Client: The target is the chemotaxis protein CheY from Posidoniimonas.

Target sequence: MTALTTSQVRIVIAEDDPSSREMLVRLLAKLGYEVACAVENGADLLDRCREERFDVVLADLDMPQMDGLEAAEEIAKLGQPCILISGHADLHQIVLDREPIISALSKPVLLPELEQAIRRALG

Starting minibinder: MSEEYEEIIRIAIRILEEVIEELEEEVMKKELSAEEILALIRKYLREKIEKRTTKKNKKKIRKILTKIMYFLEFVFEEAEEIEEEEKKKKQ

This is the structural model for those sequences.
Amino acid sequence: MTALTTSQVRIVIAEDDPSSREMLVRLLAKLGYEVACAVENGADLLDRCREERFDVVLADLDMPQMDGLEAAEEIAKLGQPCILISGHADLHQIVLDREPIISALSKPVLLPELEQAIRRALG
Amino acid sequence: MSEEYEEIIRIAIRILEEVIEELEEEVMKKELSAEEILALIRKYLREKIEKRTTKKNKKKIRKILTKIMYFLEFVFEEAEEIEEEEKKKKQ
């Protein structure tokens, strides 16, 4: 089985703030990843993950009206690994028993930590 | 610009000023790589957000400062890419 190149990896991001969303897309492009889809909320994220298969889901938990952990658990049931970005310091402990399919990064995000999380999600 | 938004921007600027001051102290002690500088900035941002914000404004201030961090990461990556391209042309 051949490992995916970075351009073959399908990443979906969920981020409600347009400028943060654009910056994340550009940062991922600098790492060699083309974002396949970008959505504004958890409901759209879950709908899209049910319609398409993504290799990595990257979701900002501080979006309004998003129950991000509940959405992440539904997406994980579909076999799609989720990386949650949050300002809540204890999120890592909350998802610890769900790794590696659900993992967490603390805001503000360091690019090497994001890259490592993506590589772990890809297996 | 609303009065609430102006206050949020002022707090974000104060946090950035404090982060710069702490960073200058560390740079005076030793040479730091770009990666080490970014890690210190993230560390100080997290500390100052907790110390300088209230429940009411923390989320908005954190969102602004996280955007600034994404921007800094992007700029540092561009600088490294340009430097690598220049090395390839000299080969």
């Amino acid at each position: 089985m051949t490992a995916l190149t970075t351009s073959q990896v399908r990443i979906v991001i969920a981020e409600d703030d347009p400028s943060s969303r654009e910056m994340l897309v550009r940062l991922l492009a600098k790492l060699g990843y083309e974002v396949a889809c970008a959505v504004e909320n958890g409901a759209d994220l879950l709908d899209r993950c049910r319609e398409e298969r993504f290799d990595v889901v990257l979701a900002d938990l501080d979006m309004p009206q998003m129950d991000g952990l509940e959405a992440a658990e539904e997406i994980a049931k579909l076999g799609q690994p989720c990386i949650l970005i949050s300002g809540h310091a204890d999120l890592h402990q909350i998802v610890l028993d769900r790794e590696p399919i659900i993992s967490a990064l603390s805001k503000p995000v360091l690019l090497p930590e994001l890259e490592q999380a993506i590589r772990r999600a890809l297996g | 610009m609303s009065e609430e938004y102006e206050e949020i921007i002022r707090i974000a600027i104060r946090i950035l000023e404090e982060v710069i001051e702490e960073l200058e102290e560390e740079v005076m002690k030793k040479e730091l790589s770009a990666e080490e500088i970014l890690a210190l900035i993230r560390k100080y941002l997290r500390e100052k957000i907790e110390k300088r914000t209230t429940k009411k404004n923390k989320k908005k201030i954190r969102k602004i400062l996280t955007k600034i961090m994404y921007f800094l990461e992007f700029v540092f990556e561009e600088a490294e890419e340009i430097e690598e391209e220049e090395k390839k042309k000299k080969q």

Consultant: All structures and effects on binding discussed here are computed predictions, not measurements.

Client: What does R62A do to the binder?

Consultant: It is predicted to diminish binding sharply. R62, in the binder's helix 3, lies against the target's loop residues G87 and K107. With alanine, no reliable complex emerges, which suggests that the long side chain helps seat the helix.

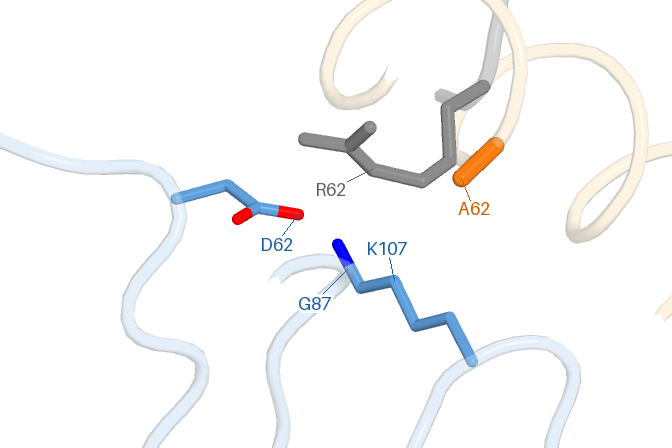
R62A beside the target's D62, G87 and K107, with the old side chain gray, the new one orange and target residues blue. In every panel, a dashed line is a polar contact in that particular model; some don't hold up in repeat predictions, and the text doesn't count them.

Client: What about M69V+E81Q?

Consultant: Predicted binding falls steeply. Both sit in helix 3, where M69 touches the target's P108 and E81 forms a salt bridge with the target's K30. The variant has no dependable placement, and this pair alone cannot show which substitution is responsible.

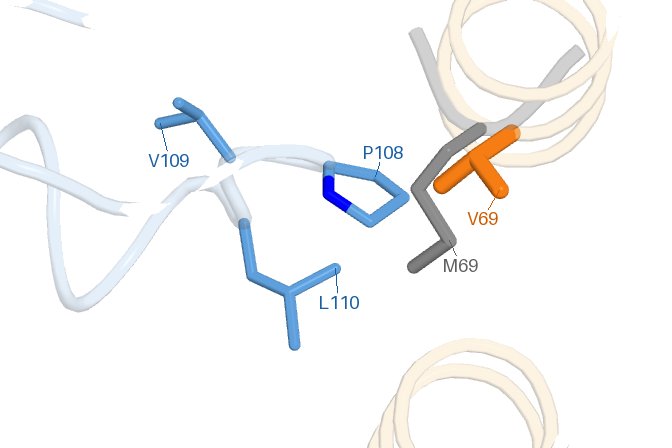
M69V near the target's P108, V109 and L110.

Client: And E81Q alone?

Consultant: Binding is predicted to stay about the same. Glutamine replaces the salt bridge to the target's K30 with a hydrogen bond, so the charge seems dispensable. That points to M69V in the previous variant, perhaps because valine is too short to cover the target's P108 and less suited to a helix. The starting design remains the template.

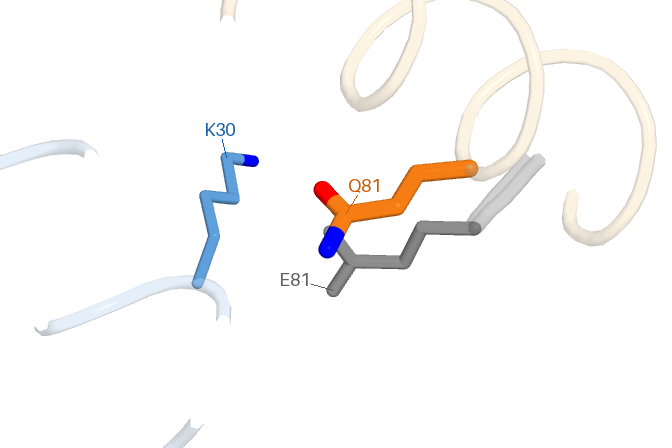
E81Q with the target's K30.

Client: How does F71V fare?

Consultant: It leaves predicted binding essentially unchanged. Phenylalanine and valine both reach the target's helical M23 from helix 3, so a small hydrophobic group appears sufficient. The template keeps F71.

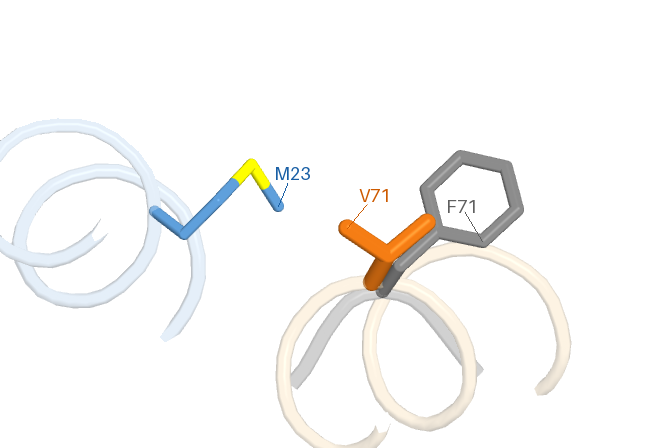
F71V with the target's M23.

Client: What happens with F74Y?

Consultant: This is predicted to boost binding, and it becomes the template. Tyrosine in helix 3 rests against the same stretch of target helix as phenylalanine: M23, R26 and K30. Its hydroxyl may suit that partly polar surface. The binder's R46 also gains a hydrogen bond to the target's S106 backbone, though the contacts give no clear local reason for the improvement.

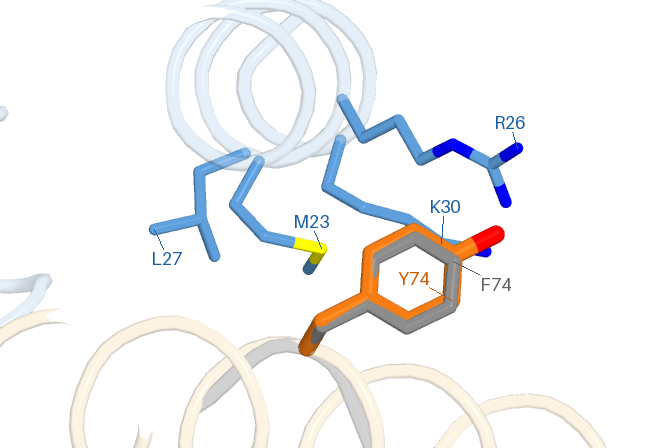
F74Y among the target's M23, R26, L27 and K30.

Client: What comes of L45K+R62K?

Consultant: The pair is predicted to diminish binding greatly. L45, in helix 2, covers the target's P108, while the binder's R62 now forms a salt bridge with the target's D62 as well as touching G87 and K107. The variant cannot be placed reliably. One lysine puts charge into a hydrophobic contact and the other lacks arginine's broad tip, so either could be responsible.

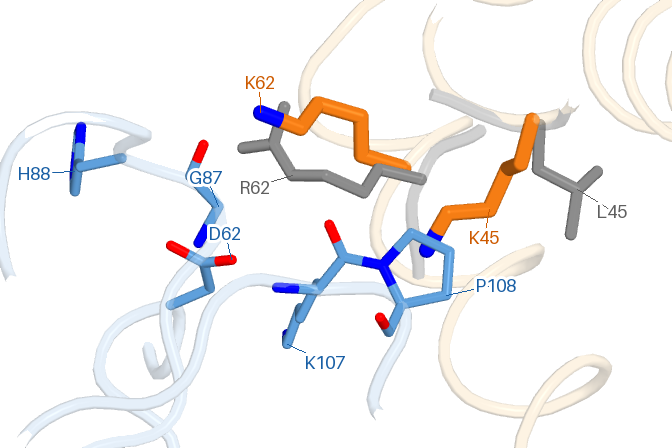
L45K+R62K, overlaid on the template's pose, with the target's D62, G87, H88, K107 and P108.

Client: And Y70F+E81Y?

Consultant: A large drop in binding is predicted. Phenylalanine at 70, in helix 3, keeps tyrosine's hydrophobic contacts with the target's M23, L24 and L27. Y81 loses the salt bridge to the target's K30 and finds no lasting partner. Since E81Q is tolerated, lost charge alone is an unlikely explanation. Losing the K30 contact altogether may matter, as may removing the binder's Y70 hydroxyl.

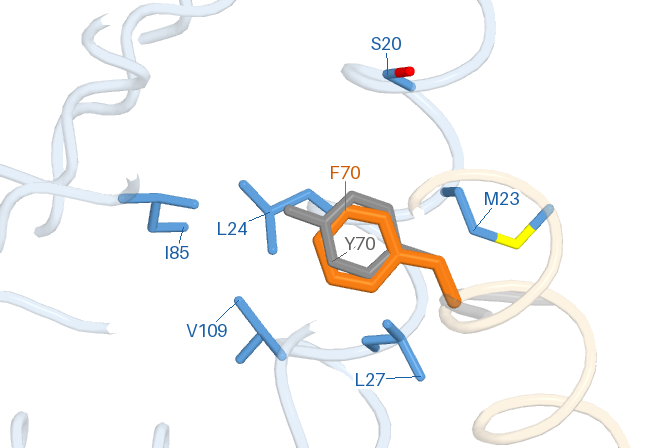
Y70F among the target's S20, M23, L24, L27, I85 and V109.

Client: How about R62Q+K67I?

Consultant: Modelled binding is much diminished, with no trustworthy arrangement of the complex. In the template, helix 3 pairs R62 with the target's D62 and K67 with the target's D17, and K67 also hydrogen-bonds to the target's S19. Removing both positive charges plausibly spoils the match to these acidic loops, but the individual effects are unresolved.

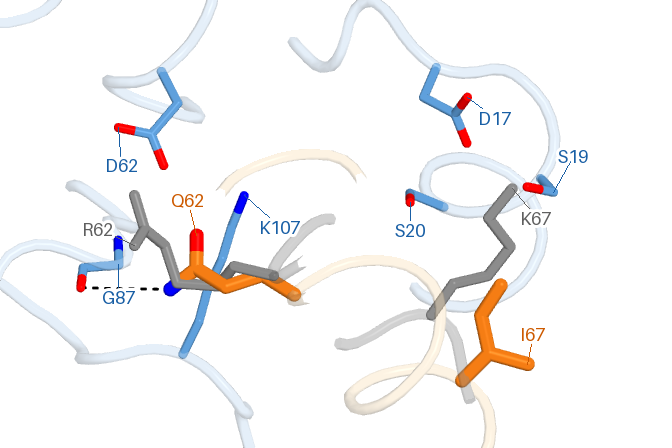
R62Q+K67I with the target's D17, S19, S20, D62, G87 and K107.

Client: What does K67R+E73L give?

Consultant: It too is predicted to diminish binding severely. E73, in helix 3, lies along the target's L110 and L111 and hydrogen-bonds to the L111 backbone, which a leucine side chain cannot do. Arginine at 67 keeps the charge but may fit the target's D17 and S19 differently. With no credible binding position, neither explanation can be singled out.

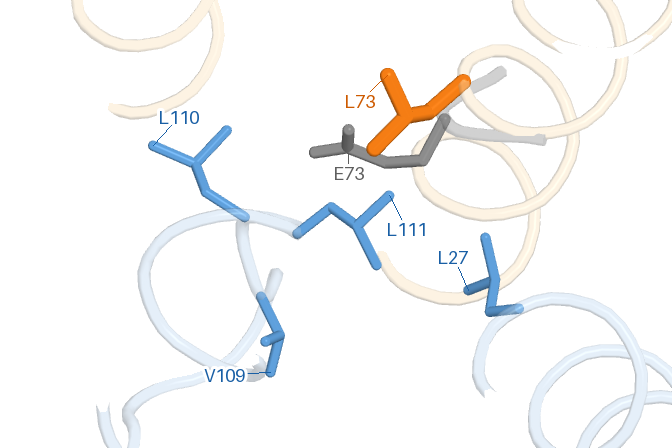
E73L, overlaid on the template's pose, with the target's L27, V109, L110 and L111.

Client: And F71Y+E73Q?

Consultant: Together they are predicted to boost binding, and both enter the template. Y71 settles against the target's M23, which F71 only grazes in the preceding template. Q73 keeps the hydrogen bond to the target's L111 backbone and adds one to V109. An amide can both donate and accept hydrogen bonds, which may suit this exposed backbone, though the pair does not separate the contributions.

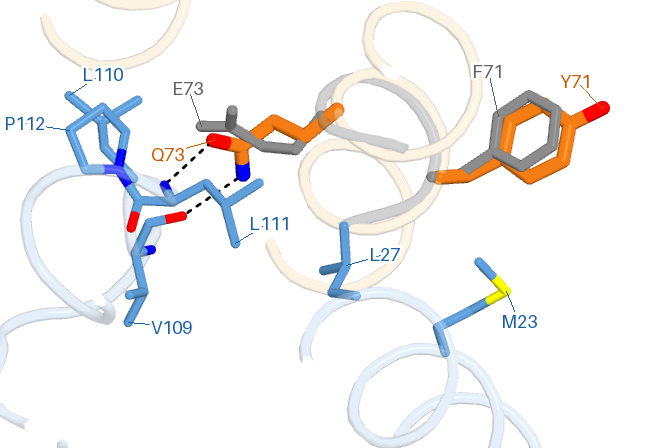
F71Y+E73Q with the target's M23, L27, V109, L110, L111 and P112.

Client: What is the effect of R42I+I61V?

Consultant: The prediction is a boost in binding, so this becomes the template. R42, in helix 2, touches the target's P108 and L110, hydrogen-bonds to the P108 backbone and forms a salt bridge with E113. Isoleucine keeps just the hydrophobic L110 contact, while the binder's R46 shifts to take over both polar interactions. That division of labor may help. Position 61, in helix 3, has no persistent target contact before or after, but an indirect contribution remains possible.

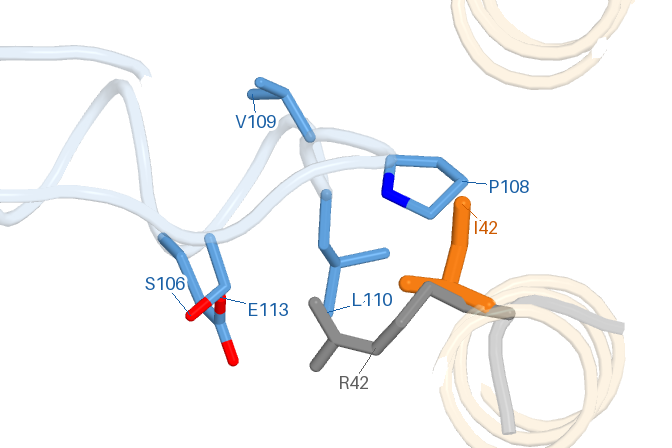
R42I with the target's S106, P108, V109, L110 and E113.

Client: What about L38K+K59Y?

Consultant: These are predicted to diminish binding considerably. Position 38, in helix 2, only brushes the target's L110 with either side chain. In helix 3, Y59 touches the target's D62 and hydrogen-bonds to its backbone, where K59 makes scant contact. The binder's Y74 loses the target's L27, but the contacts do not really explain so large a decline.

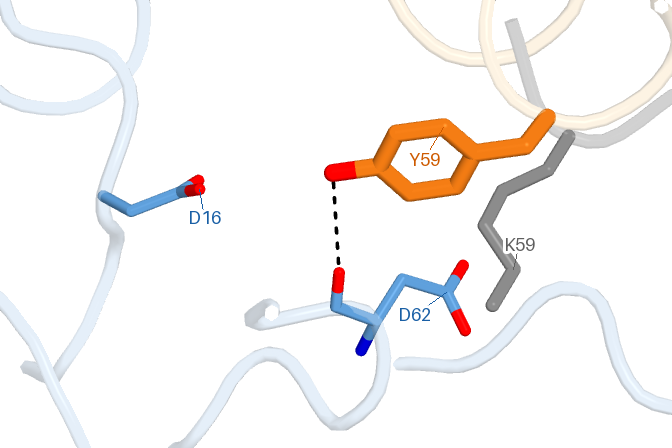
K59Y with the target's D16 and D62.

Client: How does A39F+T66M turn out?

Consultant: Predicted binding drops heavily. A39, in helix 2, sits at the fringe of the target's L110, and T66, in helix 3, rests on the target's P108. Both replacements are bulkier, and the variant finds no convincing position. Crowding against this target loop is a plausible cause at either site.

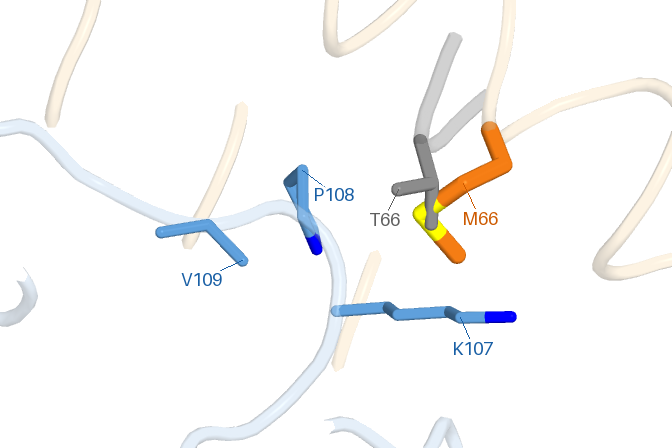
T66M with the target's K107, P108 and V109.

Client: And R46Q+M69L?

Consultant: The combination is predicted to diminish binding greatly. R46 hydrogen-bonds to the target's S106 and P108 backbone and pairs with E113. Glutamine replaces all that with a hydrogen bond to the target's K107 backbone. L69 still touches the target's P108, but the binder's K63 loses its salt bridges to the target's E15 and D16. Losing the arginine's network is a likely cause, though leucine may contribute.

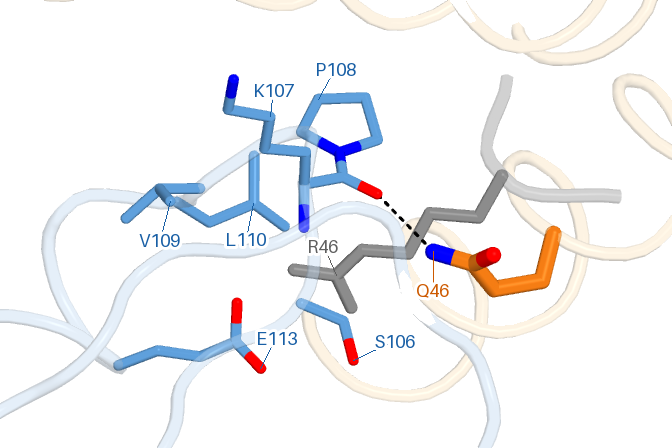
R46Q with the target's S106, K107, P108, V109, L110 and E113.

Client: What does Q73H do?

Consultant: It is predicted to diminish binding. Histidine touches the target's L27, L110 and L111 and keeps the L111 backbone hydrogen bond, but loses the one to V109. Glutamine's hydrogen bonding appears to be worth more here than the ring's added surface contact.

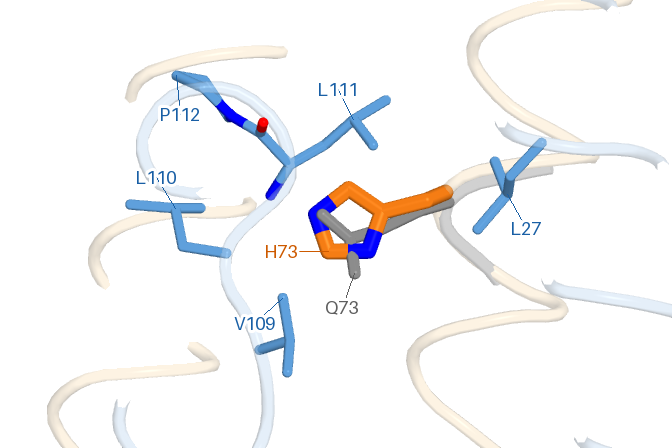
Q73H with the target's L27, V109, L110, L111 and P112.

Client: How about I49F?

Consultant: A steep loss of binding is expected. I49, in helix 2, meets the target's P108, whereas phenylalanine makes no consistent contact. The binder's T66 also loses P108, and R46 no longer lies against the target's S106. The larger ring probably disturbs the close fit around the proline.

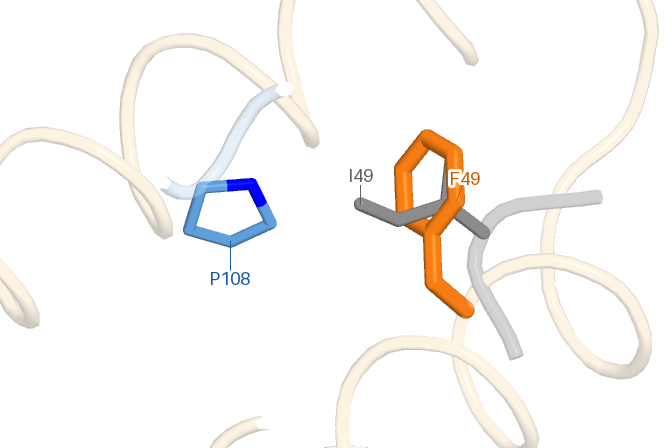
I49F with the target's P108.

Client: And Y71V?

Consultant: Predicted binding is about level, and the template keeps Y71. Valine still touches the target's M23, as it does in F71V. Since the ring seems optional, E73Q is the likelier source of the earlier gain from F71Y+E73Q.

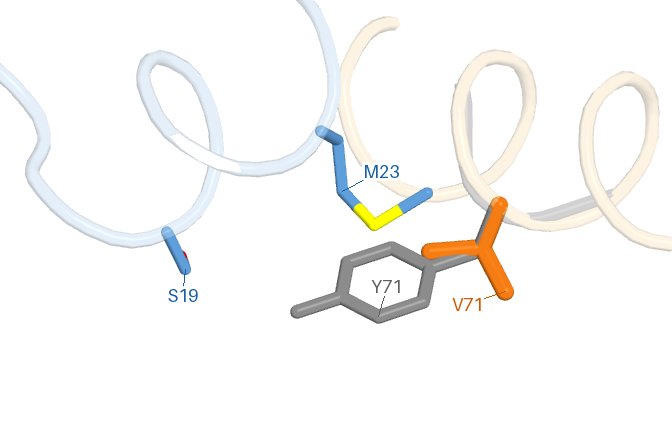
Y71V with the target's S19 and M23.

Client: What about Y71P?

Consultant: Proline is predicted to diminish binding sharply. It still touches the target's M23, although the binder's E81 no longer lies against the target's K30. Because valine is tolerated, small size is an unlikely cause. Proline lacks the backbone NH needed within a helix and probably distorts helix 3.

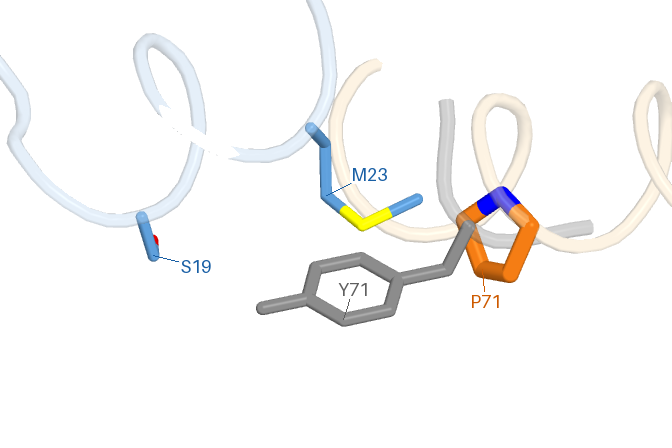
Y71P with the target's S19 and M23.

Client: What happens with T66F+Y70V?

Consultant: Binding is predicted to be far weaker, and no reliable complex forms. In the template, T66 meets the target's P108, and Y70 spans the target's S20, L24, L27 and V109. Phenylalanine may crowd the proline while valine leaves the neighboring hydrophobic patch underfilled, but their effects cannot be separated.

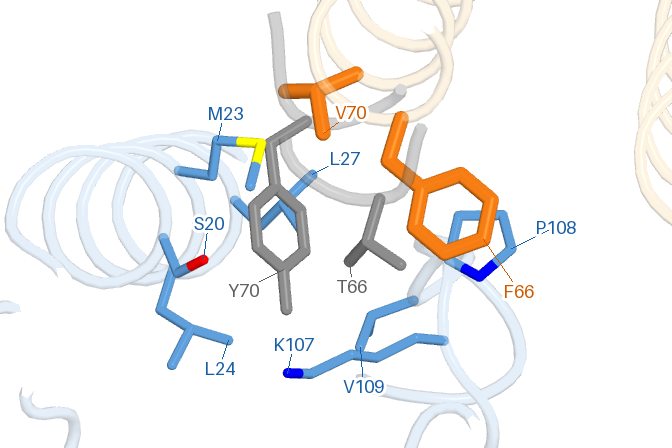
T66F+Y70V with the target's S20, M23, L24, L27, K107, P108 and V109.

Client: Which design comes out best overall?

Consultant: The template carrying R42I+I61V+F71Y+E73Q+F74Y. It is predicted to bind far better than the starting design, and its interface is modelled with confidence.

Final sequence: MSEEYEEIIRIAIRILEEVIEELEEEVMKKELSAEEILALIIKYLREKIEKRTTKKNKKKVRKILTKIMYYLQYVFEEAEEIEEEEKKKKQ

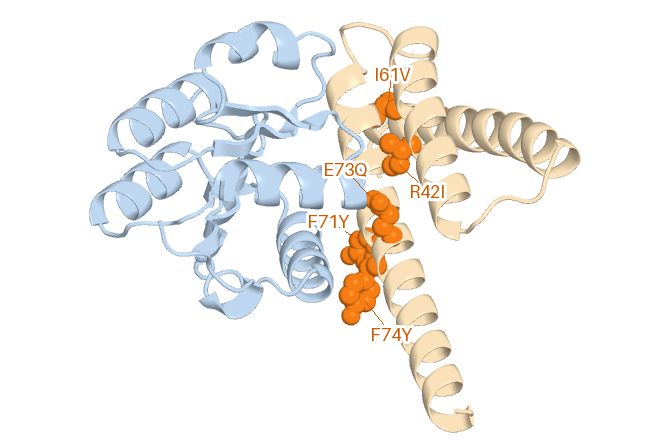
The final complex, with the target pale blue, the binder pale orange and side chains that differ from the start as orange spheres.

Client: So what does this target want from a binder?

Consultant: The predictions favor a snug fit around the target's P108, supplied by the binder's L45, I49, T66 and M69, with I42 against the target's L110. The backbone of that target segment suits polar partners: binder R46 for S106 and P108, also reaching the E113 side chain, and binder Q73 for V109 and L111.

Along the target helix from S20 to K30, they favor tyrosine at binder position 74 and retaining Y70. Position 71 accepts valine or an aromatic ring. The binder's E77, E78 and E81 meet the target's K30, and glutamine serves about as well at 81.

Near the target's acidic residues, they favor keeping the binder's positive side chains: R62 against G87 and K107, K63 with E15, D16 and D60, and K67 with D17.

Single substitutions argue against alanine at binder position 62, phenylalanine at 49, proline at 71 and histidine at 73. Less directly, the paired substitutions suggest avoiding valine at 69, extra bulk at 66, charge at 45, and the loss of hydrogen bonding at 46 or 73.